The site on this MarR-family DNA-binding transcriptional regulator, from the Terrabacteria group, posed an awkward chemical problem. Its helices and loops were crowded with arginine and lysine, mixed with glutamate and other polar residues, so a binder had to compete with water for much of the surface. The binder here was a helical minibinder of 67 residues. All structures and outcomes below were computed, not measured in a laboratory.

Target sequence: MDKAGTYVSVLMRQLNLFFGHELAEVEITASELMYLSQLYDRDGLTQEEMAAVITVDKAATTRTIQGMEKKGLVRREAHEENYRAKRVYLTDKAKNAAPRIRELQKKWVDFITQDMTQKEAEIFAAQLKKMAQRAKEINQ

Starting binder, the first working design: GKLTPEEKEAALNFLAIEIAILEGQAFEVEKAEKAGKLTPEEAKAKQRPLQREIDFLERELNKVDNQ

The predicted pose of the binder on its target:
Amino acid sequence: MDKAGTYVSVLMRQLNLFFGHELAEVEITASELMYLSQLYDRDGLTQEEMAAVITVDKAATTRTIQGMEKKGLVRREAHEENYRAKRVYLTDKAKNAAPRIRELQKKWVDFITQDMTQKEAEIFAAQLKKMAQRAKEINQ
Amino acid sequence: GKLTPEEKEAALNFLAIEIAILEGQAFEVEKAEKAGKLTPEEAKAKQRPLQREIDFLERELNKVDNQ
């Protein structure tokens, strides 16, 4: 495990390159995809809920959500109601991109796990999730 | 005058930090209400000024971003 940090960095850089190239036509960045993926799973998340999974840098989350709103990928809950934390919702533009995004996510995962059994890939994904949670924890 | 690119980025970051702080406070009010520590009326009273300030800062962020 002494080079685990190097391999995580390589995976991150190649993931950003792959999705950056494949999603350029729809103006979705790899960074934005992290947030959209959470909203595809559960729409109407707060900014705080999304940041809790992705980053300790909450200002970066604020700026990313504002940029996605400007691009028409998300909308914010109307403020006239003013009775709860604001919720972020997918627009039709973002929903229409979901099939292409799922296709690309499958292509990426299938390629990088091609030498693993199904069970090995599932264990790897579960452990990677735990490591990401710990990485956030140590930076709090 | 117009902001330099560096001044624009600094202003955007400052506003984003302020918004993030207020969003965290709004989330804590929501959590307190769900836990029964605040009535719906108390939660609404706390949320209203937070959401108004967030709205104001988001408009300022958009103004700076469009310069």

## Trial 1: Position 61

Within the binder, changing leucine 61 to tyrosine sharply decreased predicted affinity. Leu61, on the second helix, had rested against target Gln66. A larger ring may have been hard to fit in this setting, but the variant could not be placed reliably.

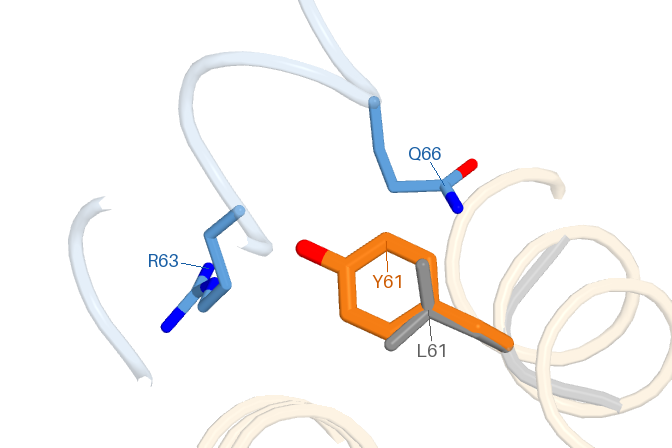
Leucine 61 to tyrosine near target Arg63 and Gln66, with the old side chain gray, the new one orange and target residues blue. The close-ups each come from a single predicted structure, whose polar contacts are dashed; some don't hold up in repeat predictions, and the text doesn't count them.

## Trial 2: Positions 58, 62 and 65

With glutamate 58 to aspartate, asparagine 62 to aspartate and aspartate 65 to glutamate, modelled engagement faded badly, leaving no trustworthy pose. Binder Glu58 had formed salt bridges with target Arg76 and Lys86, and binder Asp65 with target Lys70, while binder Asn62 only grazed target Gln66. Both acids kept their charge, so altered reach or the added acid between them may have been responsible.

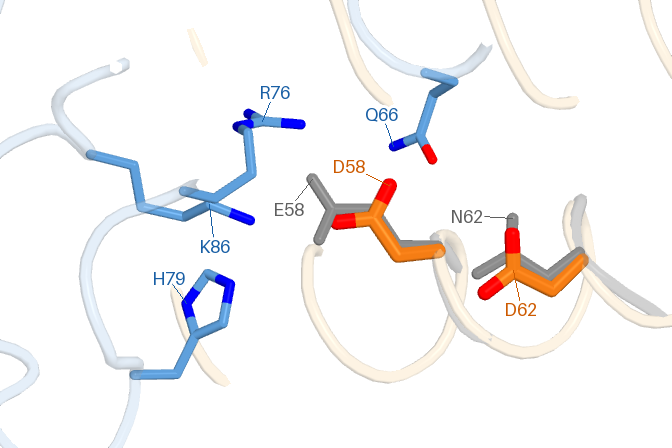
Glutamate 58 to aspartate and asparagine 62 to aspartate, with target Gln66, Arg76 and Lys86.

## Trial 3: Position 20

Alanine 20 to glutamine seemed to diminish computed affinity greatly. The alanine's methyl group, on the first helix, had sat against target Lys58. No dependable complex emerged, and I suspected that the longer side chain lacked room.

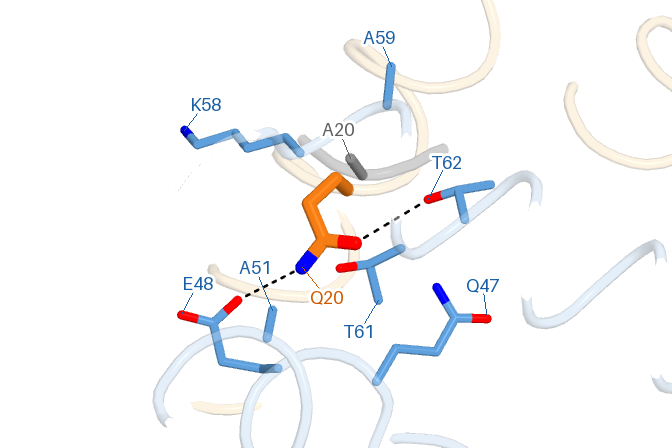
Alanine 20 to glutamine, with target Gln47, Lys58 and Thr62.

## Trial 4: Position 30

Grafting glutamate 30 to glutamine onto the working design loosened its predicted grip and left its placement uncertain. The glutamate had hydrogen-bonded to the backbone of target Ala85 and paired with target Arg87. An amide can still hydrogen-bond but cannot form a salt bridge, which pointed to the missing charge.

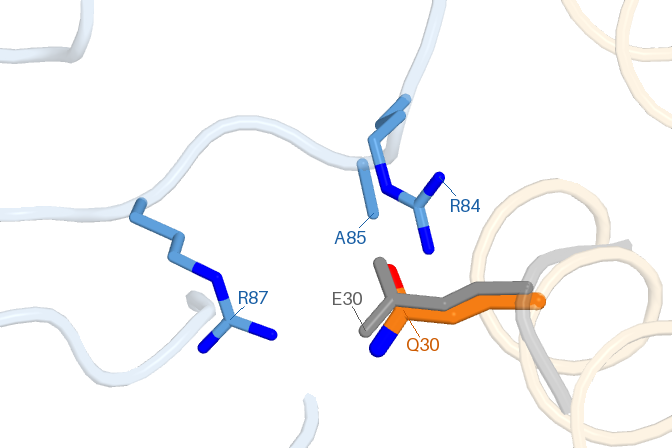
Glutamate 30 to glutamine, with target Arg84, Ala85 and Arg87.

## Trial 5: Position 47

The replacement of glutamine 47 with phenylalanine was predicted to favor binding. Both side chains lay against Tyr83 and Arg84 in the target's loop, but a flat ring probably packed better on tyrosine and arginine than a flexible amide did. Binder Phe27 also gained contact with target Ala85. This variant became the working design.

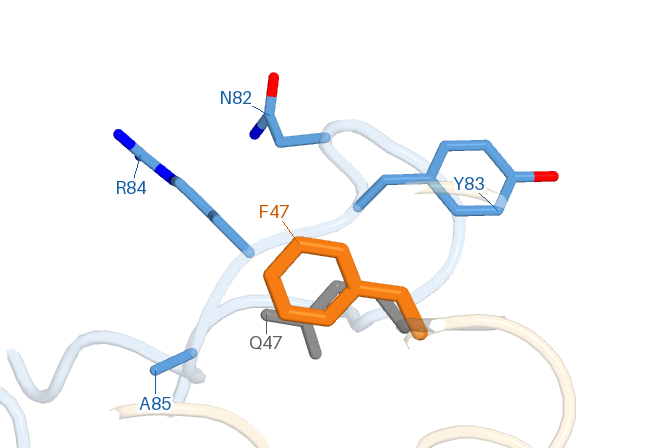
Glutamine 47 to phenylalanine, with target Tyr83 and Arg84.

## Trial 6: Positions 12, 44 and 61

With leucine 12 to tyrosine, lysine 44 to arginine and leucine 61 to phenylalanine, computed affinity declined relative to the working design. The new residues kept the old target partners: Arg63, Tyr83 and Gln66, respectively. Binder Arg48 gained a hydrogen bond to target Tyr83, but binder Ile17 and Phe27 lost touch with target Ala59 and Ala85. The added bulk may have shifted the first helix, though no single replacement could be blamed.

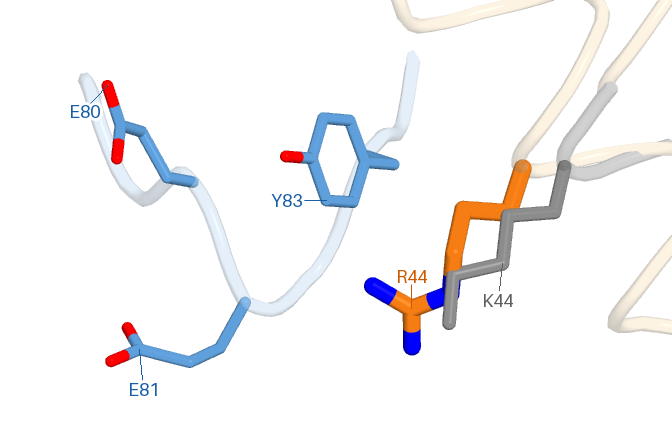
Lysine 44 to arginine, with target Glu80, Glu81 and Tyr83.

## Trial 7: Positions 30, 47 and 48

Changing glutamate 30 to glutamine, phenylalanine 47 to isoleucine and arginine 48 to glutamate steeply decreased predicted affinity, and the new contacts could not be read. The first replacement had already been unfavorable alone. Removing the ring beside target Tyr83 and Arg84 may have added to the cost, as may reversing the charge of binder Arg48, which had only brushed that tyrosine.

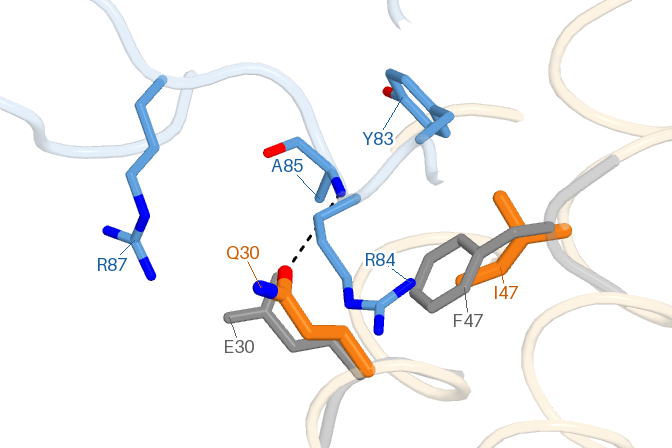
Glutamate 30 to glutamine and phenylalanine 47 to isoleucine, with target Tyr83, Arg84 and Arg87.

## Trial 8: Positions 47, 48 and 61

After phenylalanine 47 to tyrosine, arginine 48 to tryptophan and leucine 61 to isoleucine, expected engagement fell away markedly. These put more bulk beside target Tyr83 and a beta-branched residue, less suited to a helix, opposite target Gln66. Without a reliable structure, their effects could not be separated.

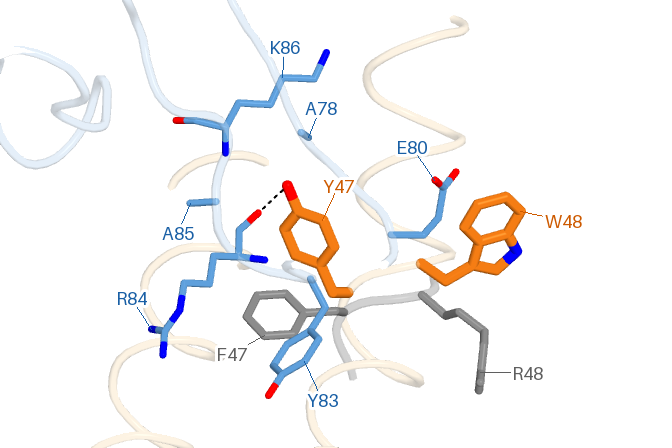
Phenylalanine 47 to tyrosine and arginine 48 to tryptophan, with target Glu80, Tyr83 and Arg84.

## Trial 9: Position 66

Asparagine 66 to glutamate seemed to leave predicted affinity about intact. Either side chain merely skimmed target Lys70, so the new charge apparently found no firm partner, and binder Ile17 lost its contact with target Ala59. The replacement was not kept.

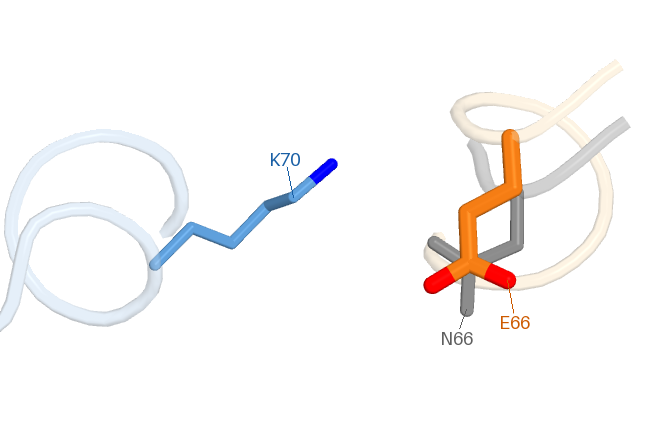
Asparagine 66 to glutamate, with target Lys70.

## Trial 10: Position 26

Introducing alanine 26 to methionine greatly loosened the working design's modelled grip. The alanine had nestled against target Ala85, whose backbone also held binder Glu30. Methionine plausibly overfilled this close approach, although no credible pose was available to confirm it.

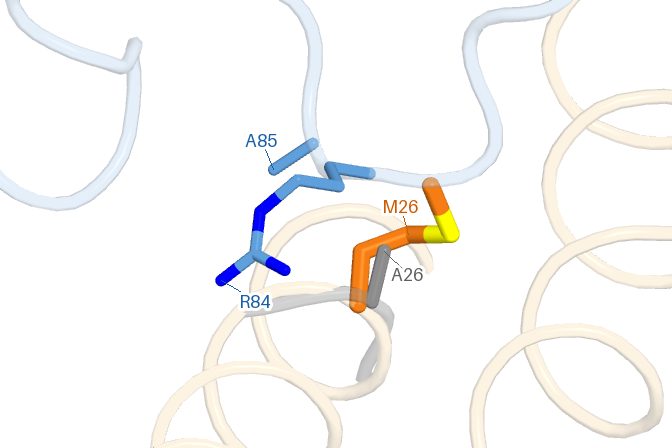
Alanine 26 to methionine, with target Arg84 and Ala85.

## Trial 11: Positions 20, 48 and 55

Together, alanine 20 to leucine, arginine 48 to glycine and aspartate 55 to arginine were highly unfavorable for predicted binding, and the arrangement was unresolved. Leucine may have crowded target Lys58, and glycine may have destabilized the binder's second helix. Binder Asp55 had hydrogen-bonded to target His79 while lying near the like charge of target Glu80. Any relief from reversing that charge did not rescue the combination.

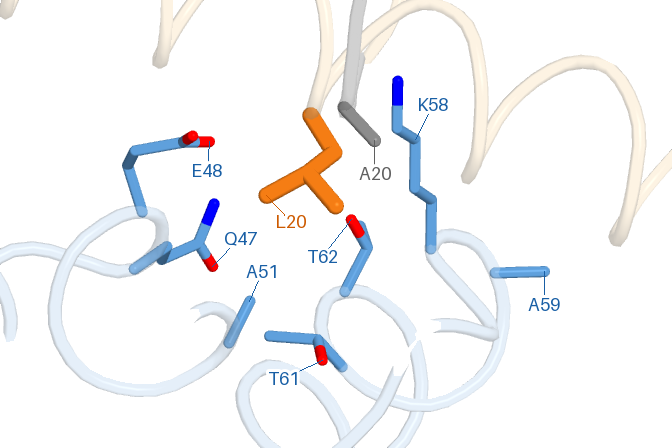
Alanine 20 to leucine, with target Gln47, Lys58 and Thr62.

## Trial 12: Position 51

With glutamine 51 to asparagine, computed affinity improved over the working design. The glutamine had leaned on target His79 and hydrogen-bonded to the backbone of target Arg84. Asparagine kept that bond, packed against target Asn82 and bonded to its backbone too, suggesting that the shorter amide matched the loop better. Although binder Ile17 and Phe27 gave up some packing, Asn51 was carried forward with Phe47.

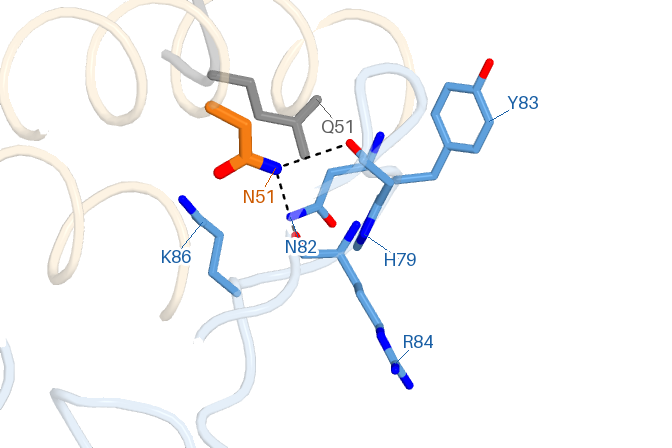
Glutamine 51 to asparagine, with target His79, Asn82 and Arg84.

## Trial 13: Position 20

Changing alanine 20 to glutamate drastically decreased the binder's predicted affinity and gave no convincing complex. An acid might have paired with target Lys58, where the alanine had packed. Yet amide, hydrophobic and acidic residues here had all fared badly (leucine alongside other replacements), making size the likeliest common cause.

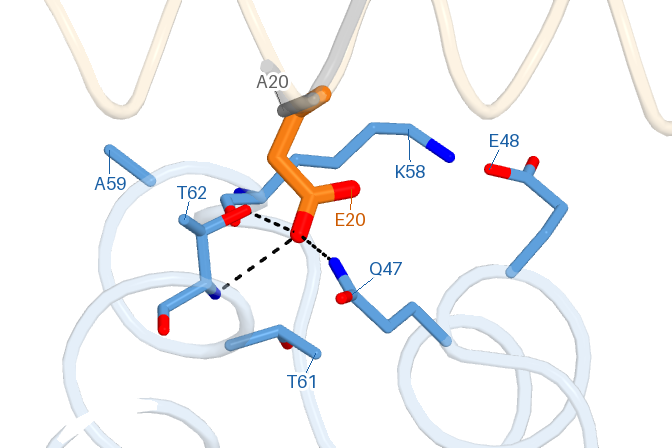
Alanine 20 to glutamate, with target Glu48, Lys58 and Thr62.

## Trial 14: Position 30

With glutamate 30 to arginine, modelled engagement weakened severely. The geometry was uncertain, but the replacement would have set a positive charge against target Arg87, the glutamate's salt-bridge partner. Together with the milder loss from glutamine, this argued for an acid here.

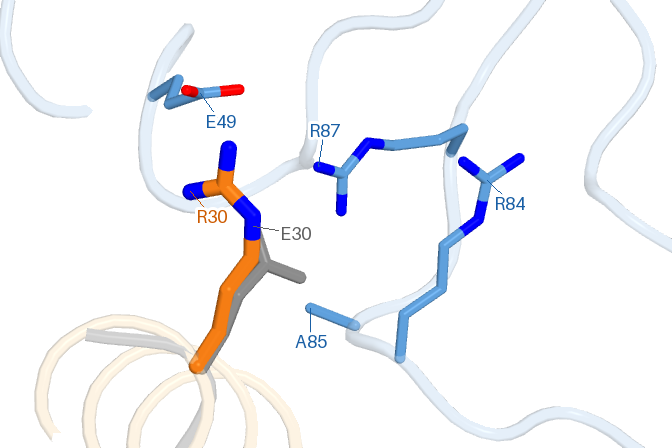
Glutamate 30 to arginine, with target Glu49, Ala85 and Arg87.

## Trial 15: Positions 58, 61 and 66

Glutamate 58 to leucine, leucine 61 to tyrosine and asparagine 66 to aspartate together seemed to enhance predicted affinity greatly, and all entered the working design. Position 58 traded its salt bridges for packing against target Gln66 and Arg76. The tyrosine reached target Arg63 as well as Gln66, and the aspartate turned a hydrogen bond with target Lys70 into a salt bridge. Binder Asn51 gained contact with target Lys86, while binder Glu9 and Leu12 let go of target Arg63.

The same tyrosine had done very poorly alone in the starting binder, so its effect probably depended on its surroundings, perhaps the leucine one helical turn away. No single replacement could take the credit.

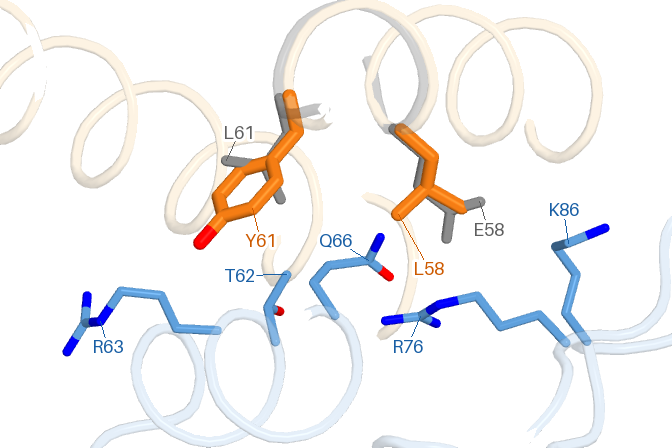
Glutamate 58 to leucine and leucine 61 to tyrosine, with target Arg63, Gln66 and Arg76.

## Trial 16: Position 47

Grafting phenylalanine 47 to lysine onto the working design loosened its predicted grip dramatically, with no well-defined pose remaining. The replacement removed the ring from target Tyr83 and Arg84 and probably brought a repelling charge near that arginine.

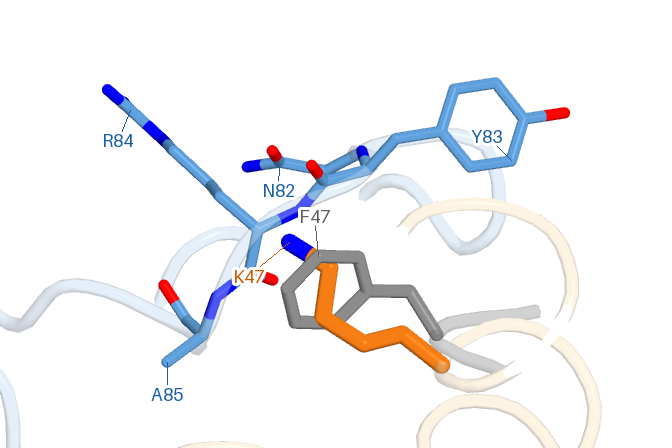
Phenylalanine 47 to lysine, with target Tyr83 and Arg84.

## What the predictions favored

The best design overall came from trial 15 and ranked far above the start in predicted binding, carrying Phe47, Asn51, Leu58, Tyr61 and Asp66.

Final sequence: GKLTPEEKEAALNFLAIEIAILEGQAFEVEKAEKAGKLTPEEAKAKFRPLNREIDFLLREYNKVDDQ

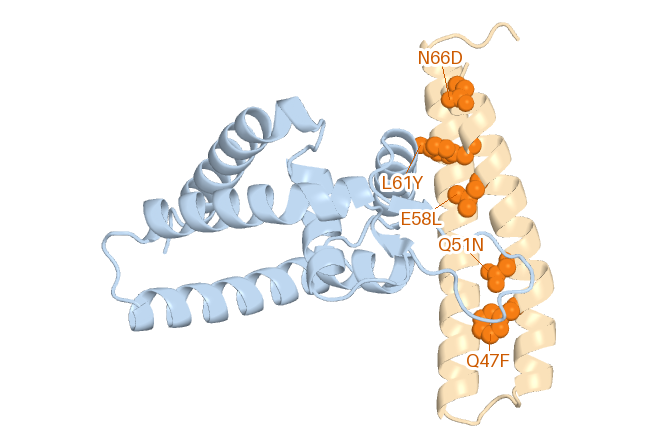
The whole final complex, with the target pale blue, the binder pale orange and side chains that differ from the start as orange spheres.

Against the target's loop, the predictions favored phenylalanine at binder position 47 for Tyr83 and Arg84, a short amide at 51 for the backbone, and an acid at 30 for Arg87. They favored small alanines at 20 and 26, opposite target Lys58 and Ala85. Farther along the second helix, they preferred leucine 58, tyrosine 61 and aspartate 66 as a set, packing around target Gln66 and pairing with target Lys70. They argued against enlarging either alanine, neutralizing or reversing the charge at 30, putting lysine at 47, or assuming that a nearby target lysine would always reward an acid.